# A minibinder against a DUF3617 domain-containing protein, mutation by mutation

We begin with a helical minibinder of 84 residues, which lays its first two helices against a DUF3617 domain-containing protein from Betaproteobacteria.

Starting design: DDIDEEAVINLSALYKKNPNSFLDDFLQFYAERGQLDAVIEALKEARDSGEDAKEFFSPSILDALIEEFEDFKEAYEEYLEENQ

Target: MRKLFWLGVLAAAFYGHSRFVFSEPGMMSWMQKQDQMMLQGEDGMCDAYASDIKVDLRSQTARGETQFVGGKEELCEYLKDASAAFRATNASVNNNMELLSIEPSGFPWLSATVKLRQSTTVRMRGLPAITEVADTTTVVRRTFNGREIASIDSSSEASLGQ

Computed backbone of the complex, before any changes:
């Protein structure tokens, strides 16, 4: 009896916390923080990725579609290299993120599918500005105290000028 | 000279750190503006210049980038001929 009561209290607390974790304002704020950590090359920028993350990034290029497929180690290496390139070129980066939808899993909301659109403009001296628009579907899982990214599926296209 | 030294430096730095980052988009941009030859000549000038090339990029990186631009130029010219 007493064990069932405390299991019920813990479930209710976890359920209430899950509702905040998957709210639009909470999710948007957390996603924007992850982007800032990558752009600045902060220690711990990869901590948000699940150890079993699956990544699939498709980019439209002049010579066709390119694809990056990998896990956490490959993603983190890719992001660190990109961050280093932006710093080496003294690039100016403007990032706009629009949250399109959050679809939680069934009760008790242990994961959610998040769809978002990012528009990123990169400016380097002597080069045309690069604007990349990415449509991303990500699965976010609940951890005890927050969130982790379990998958990233993204399609992007760049344009130059301005 | 349409292509300045800063463009070559930044393009080479971007290629060195992430070889696939935006390169195809830059190739297309310069091709559509008729600037592929200007970029190729600027890259070759940087490779042959000595000390500046040594500090910001290696001759092997510049050679690889020149080859990418030359290969794309040939493909683009064949595309234009086939779609005239």
């Amino acid at each position: 009896m007493r064990k069932l009561f405390w299991l019920g209290v813990l479930a209710a607390a976890f359920y209430g916390h899950s509702r905040f974790v998957f709210s639009e304002p909470g999710m948007m704020s957390w996603m924007q923080k992850q982007d800032q950590m990558m752009l600045q090359g902060e220690d711990g920028m990869c901590d948000a990725y699940a150890s079993d993350i699956k990544v699939d990034l498709r980019s439209q290029t002049a010579r066709g579609e390119t694809q990056f497929v990998g896990g956490k180690e490959e993603l983190c290496e890719y992001l660190k290299d990109a961050s280093a390139a932006f710093r080496a070129t003294n690039a100016s980066v403007n990032n706009n993120m629009e949250l399109l939808s959050i679809e939680p899993s069934g009760f008790p909301w242990l994961s959610a599918t998040v769809k978002l659109r990012q528009s990123t403009t990169v400016r380097m001296r002597g080069l045309p500005a690069i604007t990349e628009v990415a449509d991303t579907t990500t699965v976010v899982r609940r951890t005890f105290n927050g969130r982790e990214i379990a998958s990233i599926d993204s399609s992007s296209e760049a344009s130059l000028g301005q | 000279d349409d292509i300045d030294e800063e463009a070559v430096i930044n393009l080479s730095a971007l290629y060195k750190k992430n070889p696939n980052s935006f390169l195809d988009d830059f190739l297309q941009f310069y091709a559509e503006r008729g600037q592929l030859d200007a970029v190729i000549e600027a890259l070759k000038e940087a490779r042959d210049s000595g000390e500046d090339a040594k500090e910001f990029f290696s001759p092997s990186i510049l050679d690889a980038l020149i080859e990418e631009f030359e290969d794309f130029k040939e493909a683009y010219e064949e595309y234009l001929e086939e779609n005239q």

Every structure and binding change here is computed, with nothing measured at the bench.

Binder helix 1 runs beside target Met124 and the following loop, Arg125 to Pro128, where binder Asn10 hydrogen-bonds to the backbone. From binder helix 2, Phe26 and Phe29 rest against target Pro128 and Leu160. Binder Asp24 and Glu68 form salt bridges with target Arg63.

We compare each candidate with the reference, the best design so far. All mutations are in the binder.

## F29M+E68Q

F29M+E68Q, in helices 2 and 4, is predicted to impair binding. Methionine replaces the ring lying against target Pro128 and Leu160, and glutamine removes the charge that pairs with target Arg63. Either loss could matter, but the candidate cannot be placed reliably, and we cannot separate them.

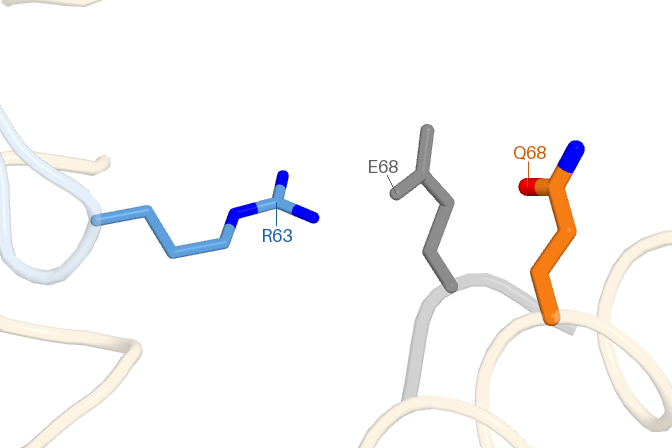
E68Q overlaid on the reference pose near target Arg63, with the old side chain gray, the new one orange and target residues blue. Throughout, dashed lines are the polar contacts of just the one model drawn; a bond that most other predictions lack is treated as absent in the text.

## N18E+D25N

N18E+D25N gives a poorer predicted binder. In the reference, binder loop residue Asn18 only grazes target Tyr78 and Ala82, while Asp25 in binder helix 2 contacts target Leu160. The pair relocates a negative charge, but without a dependable pose the cause stays unclear.

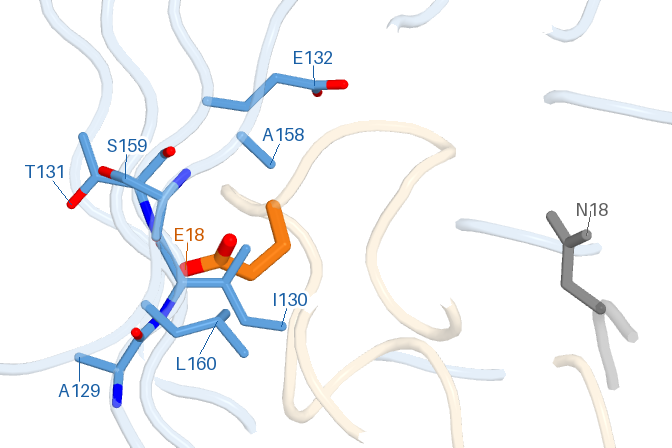
N18E overlaid on the reference pose, with target Ala129 to Glu132 and Ala158 to Leu160.

## A7V

In helix 1, A7V is predicted to impair binding. Binder Ala7 sits against target Gly126, and valine adds branched bulk there. No trustworthy placement emerges, so the contacts cannot tell us why. The starting design remains our reference.

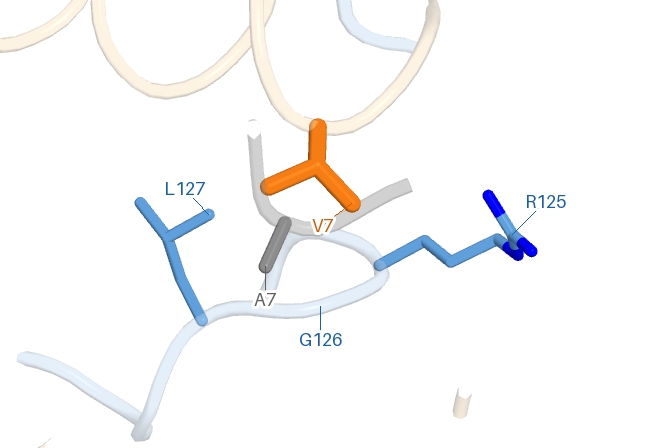
A7V beside target Arg125, Gly126 and Leu127.

## S21I

S21I, in the loop after helix 1, makes a better predicted binder. Serine has no consistent partner, whereas isoleucine reaches target Phe86, and covering that ring with a hydrophobic side chain plausibly helps. Binder Phe22 also gains target Val122, and binder Phe26 gains target Met124, although binder Asn10 loses target Leu127. We carry S21I forward.

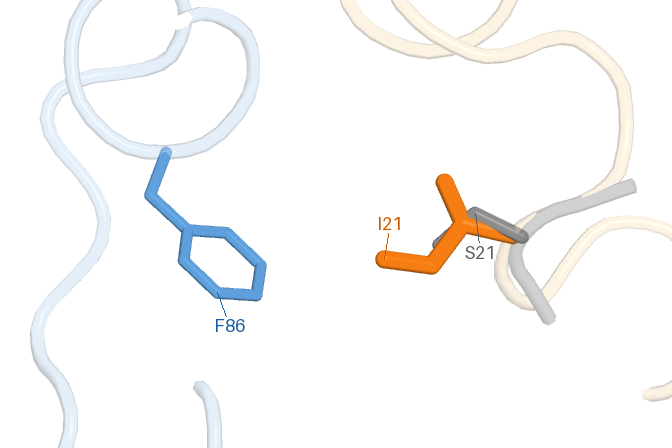
S21I with target Phe86.

## Y30E

Y30E, in helix 2, is predicted to impair binding greatly. The tyrosine only brushes target Gly126, Leu127 and Pro128, yet with glutamate the binder finds no convincing position. Such light contact hardly explains so large an effect; perhaps a carboxylate is poorly suited to nonpolar side chains and backbone carbonyls.

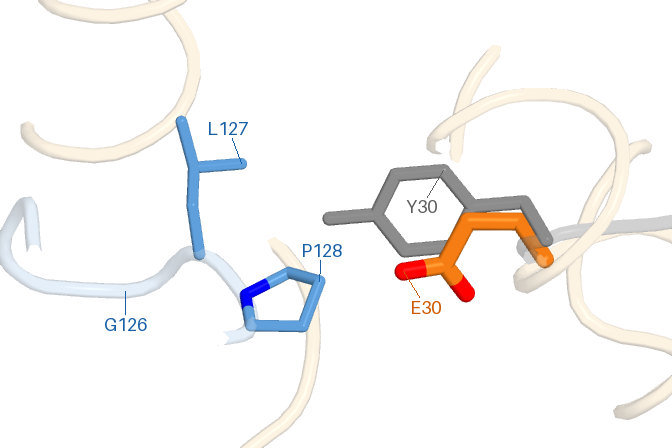
Y30E overlaid on the reference pose beside target Gly126, Leu127 and Pro128.

## N10A

With N10A in helix 1, we get a far poorer predicted binder. The asparagine touches target Thr89 and hydrogen-bonds to the backbone of target Arg125. Alanine's methyl group cannot make that bond, and the pose becomes uncertain, suggesting that the amide helps locate the helix.

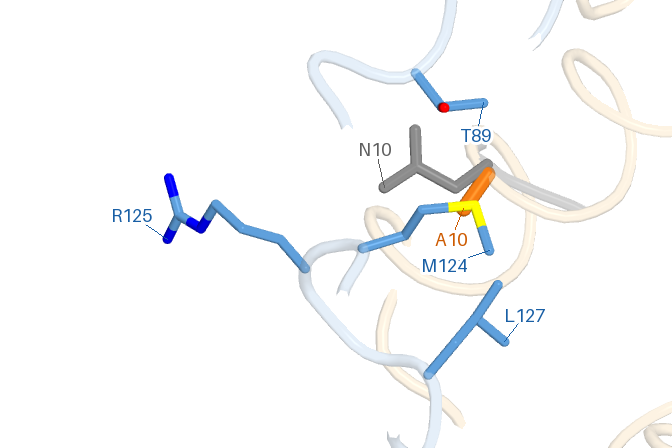
N10A overlaid on the reference pose among target Thr89, Met124, Arg125 and Leu127.

## L14V+F29L

L14V+F29L is predicted to impair binding severely. Binder Leu14, in helix 1, leans on target Met124, and binder Phe29 covers target Pro128 and Leu160. Both replacements are hydrophobic but smaller, so they may leave gaps. We have no reliable pose to check, and cannot blame either alone.

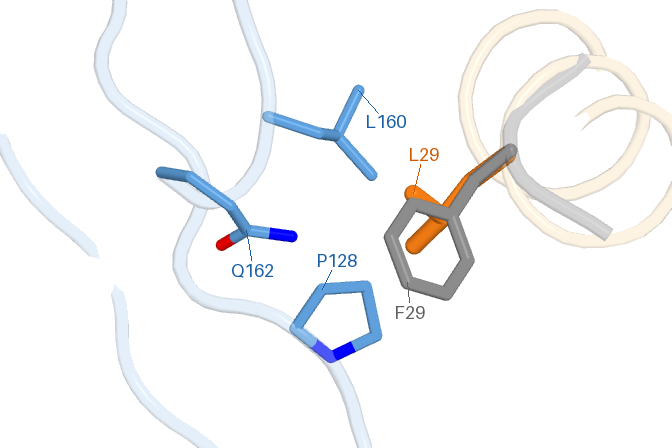
F29L overlaid on the reference pose near target Pro128, Leu160 and Gln162.

## F29T

F29T by itself yields a much poorer predicted binder, with no settled placement. Threonine is short and partly polar, and probably cannot replace the broad face that phenylalanine offers target Pro128 and Leu160. Aromatic rings often stack well against proline.

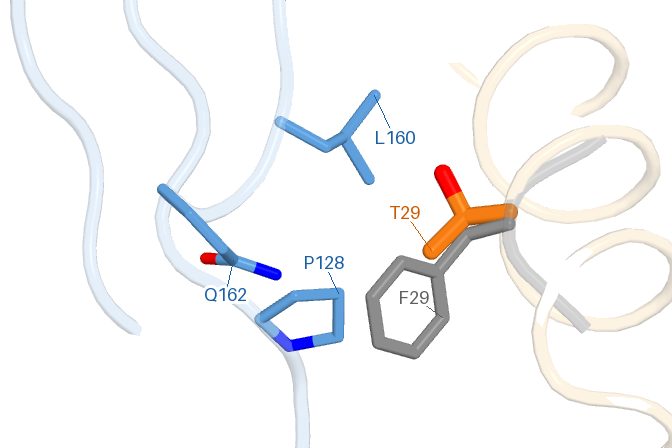
F29T overlaid on the reference pose near target Pro128, Leu160 and Gln162.

## F26Y

F26Y, in helix 2, leaves predicted binding about the same. The ring keeps its contacts with target Met124, Leu127, Pro128, Ile130 and Leu160, and tyrosine adds a hydrogen bond to that proline's backbone. The bond may only repay the cost of taking the hydroxyl out of water. We keep phenylalanine.

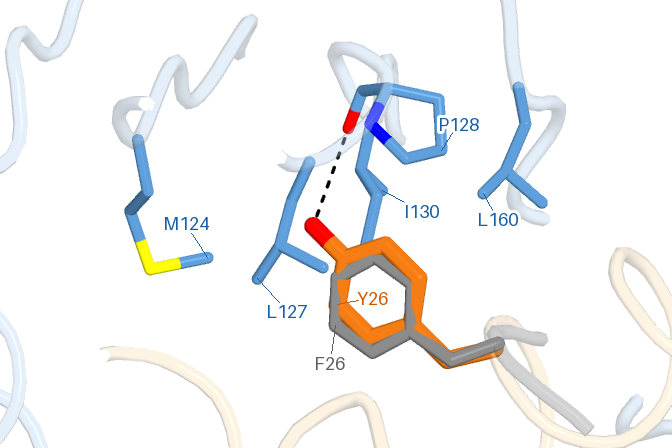
F26Y among target Met124, Leu127, Pro128, Ile130 and Leu160.

## A7V+I9L

A7V+I9L, both in helix 1, is predicted to improve binding. Binder Val7 keeps alanine's contact with target Gly126, and binder Leu9 just reaches target Ala88, where isoleucine has no steady partner. The pose shifts: binder Asp4 gains a salt bridge with target Arg125, and binder Asn10 and Leu14 meet target Leu127. In exchange, binder Leu14 leaves target Met124, and binder Lys17 leaves target Ala84 and Ala85.

Recall that A7V alone is unfavorable in the starting design. Its effect may depend on I9L, S21I or both, so the credit goes to the combination. This candidate becomes the reference.

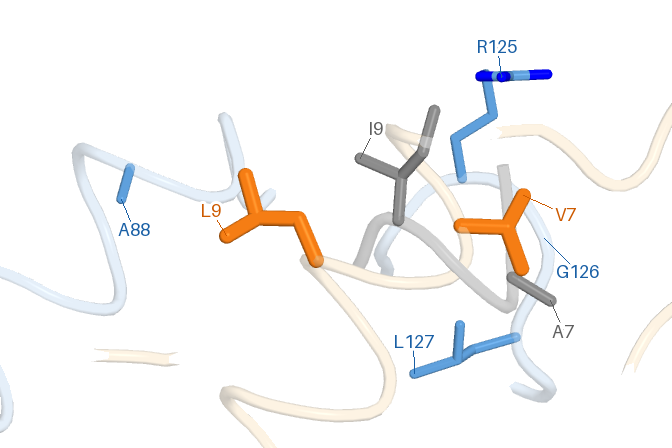
A7V+I9L with target Ala88, Arg125, Gly126 and Leu127.

## N10Q+A13L

N10Q+A13L, also in helix 1, is a far poorer predicted binder. Binder Asn10 now nestles among target Thr89, Met124 and Leu127 while keeping its backbone bond, and binder Ala13 skims target Thr89. A longer amide might miss the bond, or leucine might crowd the threonine. The placement is too uncertain to decide.

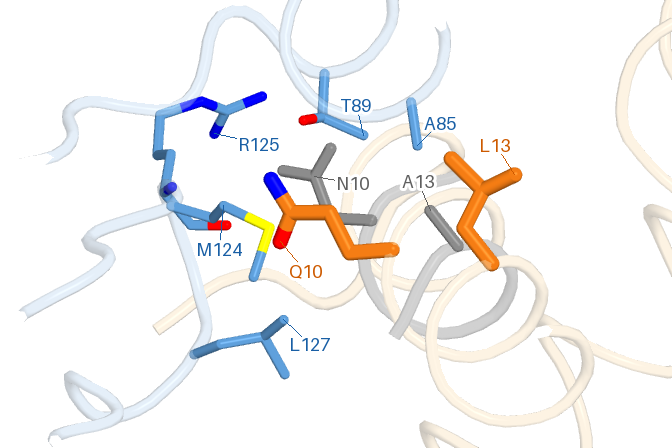
N10Q+A13L with target Ala85, Thr89, Met124, Arg125 and Leu127.

## K17L

Predicted binding is essentially unchanged by K17L in helix 1. Lysine's hydrogen bond to target Tyr78 gives way to leucine's contacts with target Asp81, Ala82 and Ala85. Elsewhere the binder gains contact with target Ile130 and Ala88 but loses links to target Thr61 and Arg63. These trades may cancel, and the reference stands.

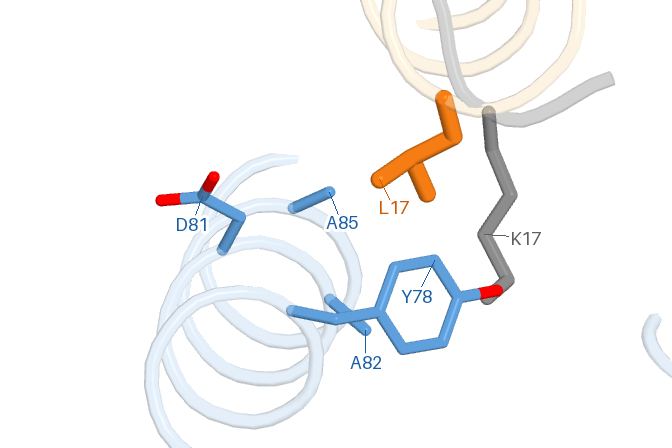
K17L facing target Tyr78, Asp81, Ala82 and Ala85.

## N10Y

N10Y is predicted to impair binding sharply. Tyrosine keeps asparagine's packing partners and adds target Phe86, Ala91 and Val122, but the bond to the backbone of target Arg125 disappears. The pose shifts, and binder Glu6, Val7 and Leu11 lose their packing against the target loop. Wider contact apparently cannot make up for that loosened hold.

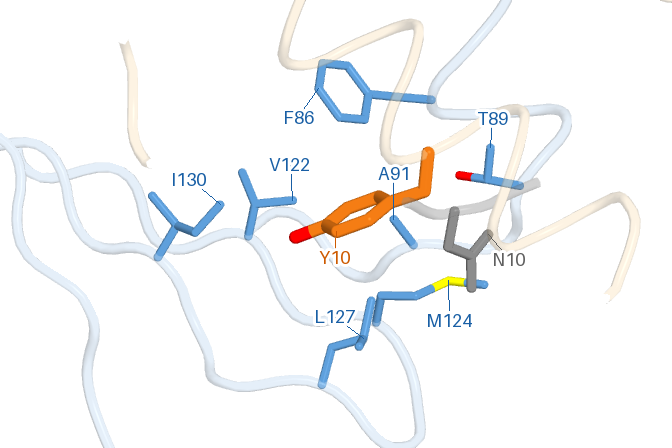
N10Y among target Phe86, Thr89, Ala91, Val122, Met124, Leu127 and Ile130.

## N10A with A7V+I9L in place

On the current reference, N10A produces a much poorer predicted binder. This time we have a pose to inspect. Alanine still touches target Met124 and Leu127, but loses target Thr89 and the backbone bond, while binder Leu11 and Leu14 slip off target Leu127. Both smaller and larger replacements thus point to asparagine's particular reach and hydrogen bonding.

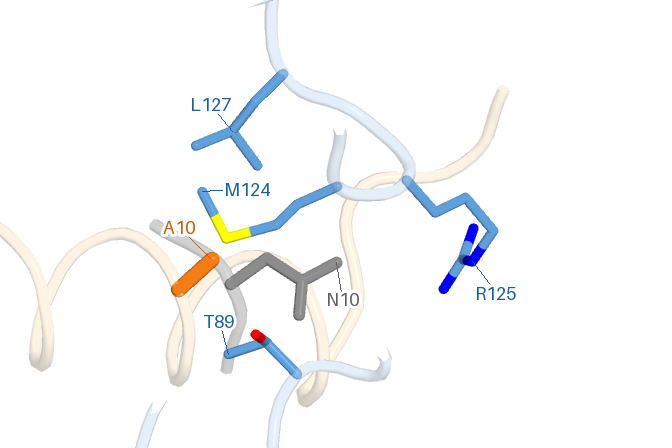
N10A with target Thr89, Met124, Arg125 and Leu127.

## K17I+F22Q

K17I+F22Q, in helix 1 and the following loop, is predicted to impair binding. Isoleucine lies against target Tyr78, Ala82 and Ala85, without lysine's hydrogen bond. Glutamine bonds to the backbone of target Ala62, replacing phenylalanine's backbone bond with target Arg63. Binder Asn20 and Leu23 also lose their contacts along that stretch. Since K17L is neutral, we might suspect the loop mutation, but neither mutation is tested alone.

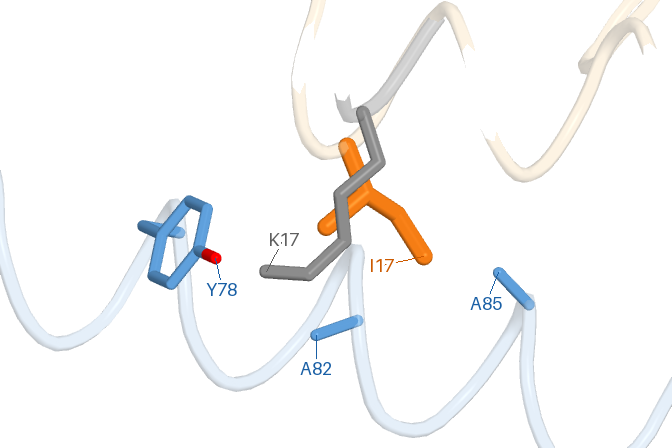
K17I facing target Tyr78, Ala82 and Ala85.

## L23S

L23S, in the loop before helix 2, gives a better predicted binder. Leucine touches target Ala62 and Arg63, and serine retains only the arginine. However, binder Asn20 gains a backbone hydrogen bond with target Thr61, and binder Leu14 regains target Met124. A small polar residue may let the loop settle more comfortably against this polar edge. L23S joins the reference.

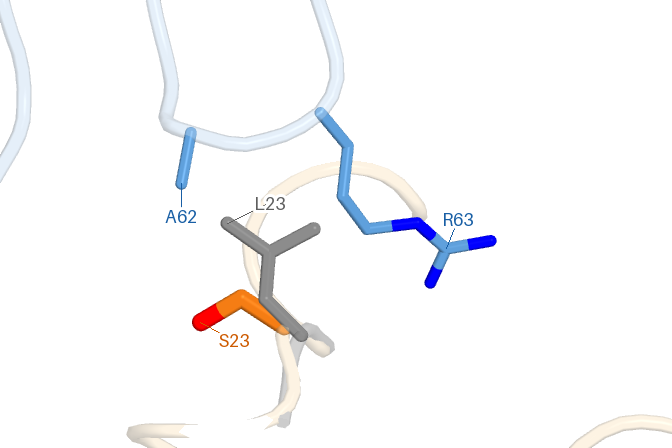
L23S beside target Ala62 and Arg63.

## F29W

F29W makes little difference to predicted binding. Phenylalanine now rests on target Leu127 and Pro128; tryptophan keeps both and adds target Gly126. An aromatic face seems sufficient, with no evident reward for enlarging it, so the reference is unchanged.

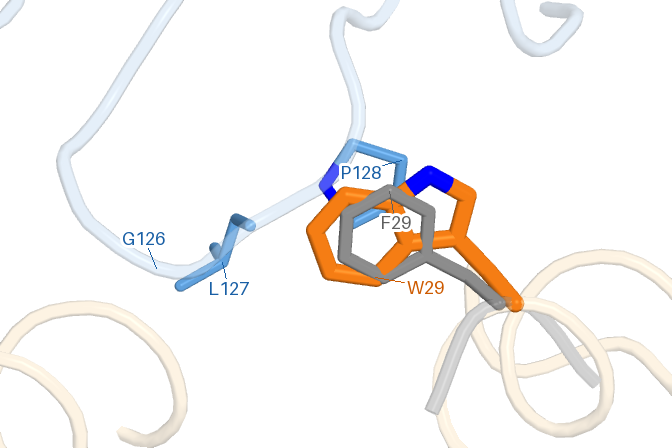
F29W against target Gly126, Leu127 and Pro128.

## D2E+L9E

D2E+L9E is predicted to impair binding. Near the binder's N terminus, either acid at position 2 only grazes target Arg125. In helix 1, glutamate gives up leucine's faint contact with target Ala88, while binder Ile21 picks up target Ile130. These small changes do not explain the result, and neither mutation is kept.

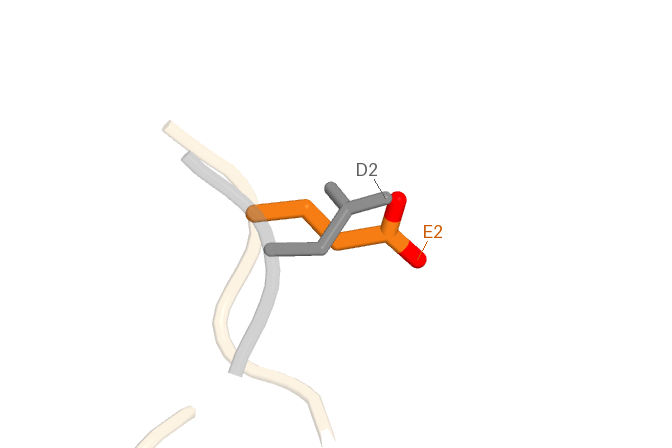
D2E, with no target residue close enough to be drawn.

## S21I+A7V+I9L+L23S

The best design overall carries S21I+A7V+I9L+L23S. It is a far better predicted binder than the start, with a confidently modelled interface.

Its sequence: DDIDEEVVLNLSALYKKNPNIFSDDFLQFYAERGQLDAVIEALKEARDSGEDAKEFFSPSILDALIEEFEDFKEAYEEYLEENQ

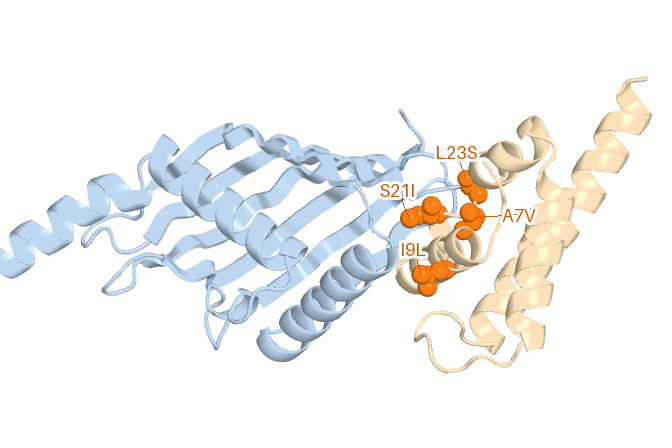
The whole final complex, with the target pale blue, the binder pale orange and side chains that differ from the start as orange spheres.

## What this target wants from a binder

The predictions favor a close fit around target Met124 to Pro128. Above all, they favor asparagine at binder position 10, bonded to the backbone of target Arg125. Around it, binder Val7, Leu11 and Leu14 supply nonpolar contact, and binder Asp4 and Glu6 pair with that arginine's charge.

On binder helix 2, they favor aromatic rings around target Leu127 and Pro128: phenylalanine or tyrosine at 26, phenylalanine or tryptophan at 29, and tyrosine at 30, which in the final model bonds to the backbone of target Gly126.

In the binder's connecting loop, they favor isoleucine over serine at 21 and serine over leucine at 23, with the loop backbone bonding to target Thr61 and Arg63. Binder Glu68 offers that arginine a negative charge. Binder Val7 and Leu9 are supported only together, with Ile21 present.

The predictions argue against replacing binder Asn10, putting a small polar residue at 29, or putting an acid at 30. They also caution against chasing contact for its own sake, since larger side chains at binder positions 10, 26 and 29 add interactions without improving predicted binding.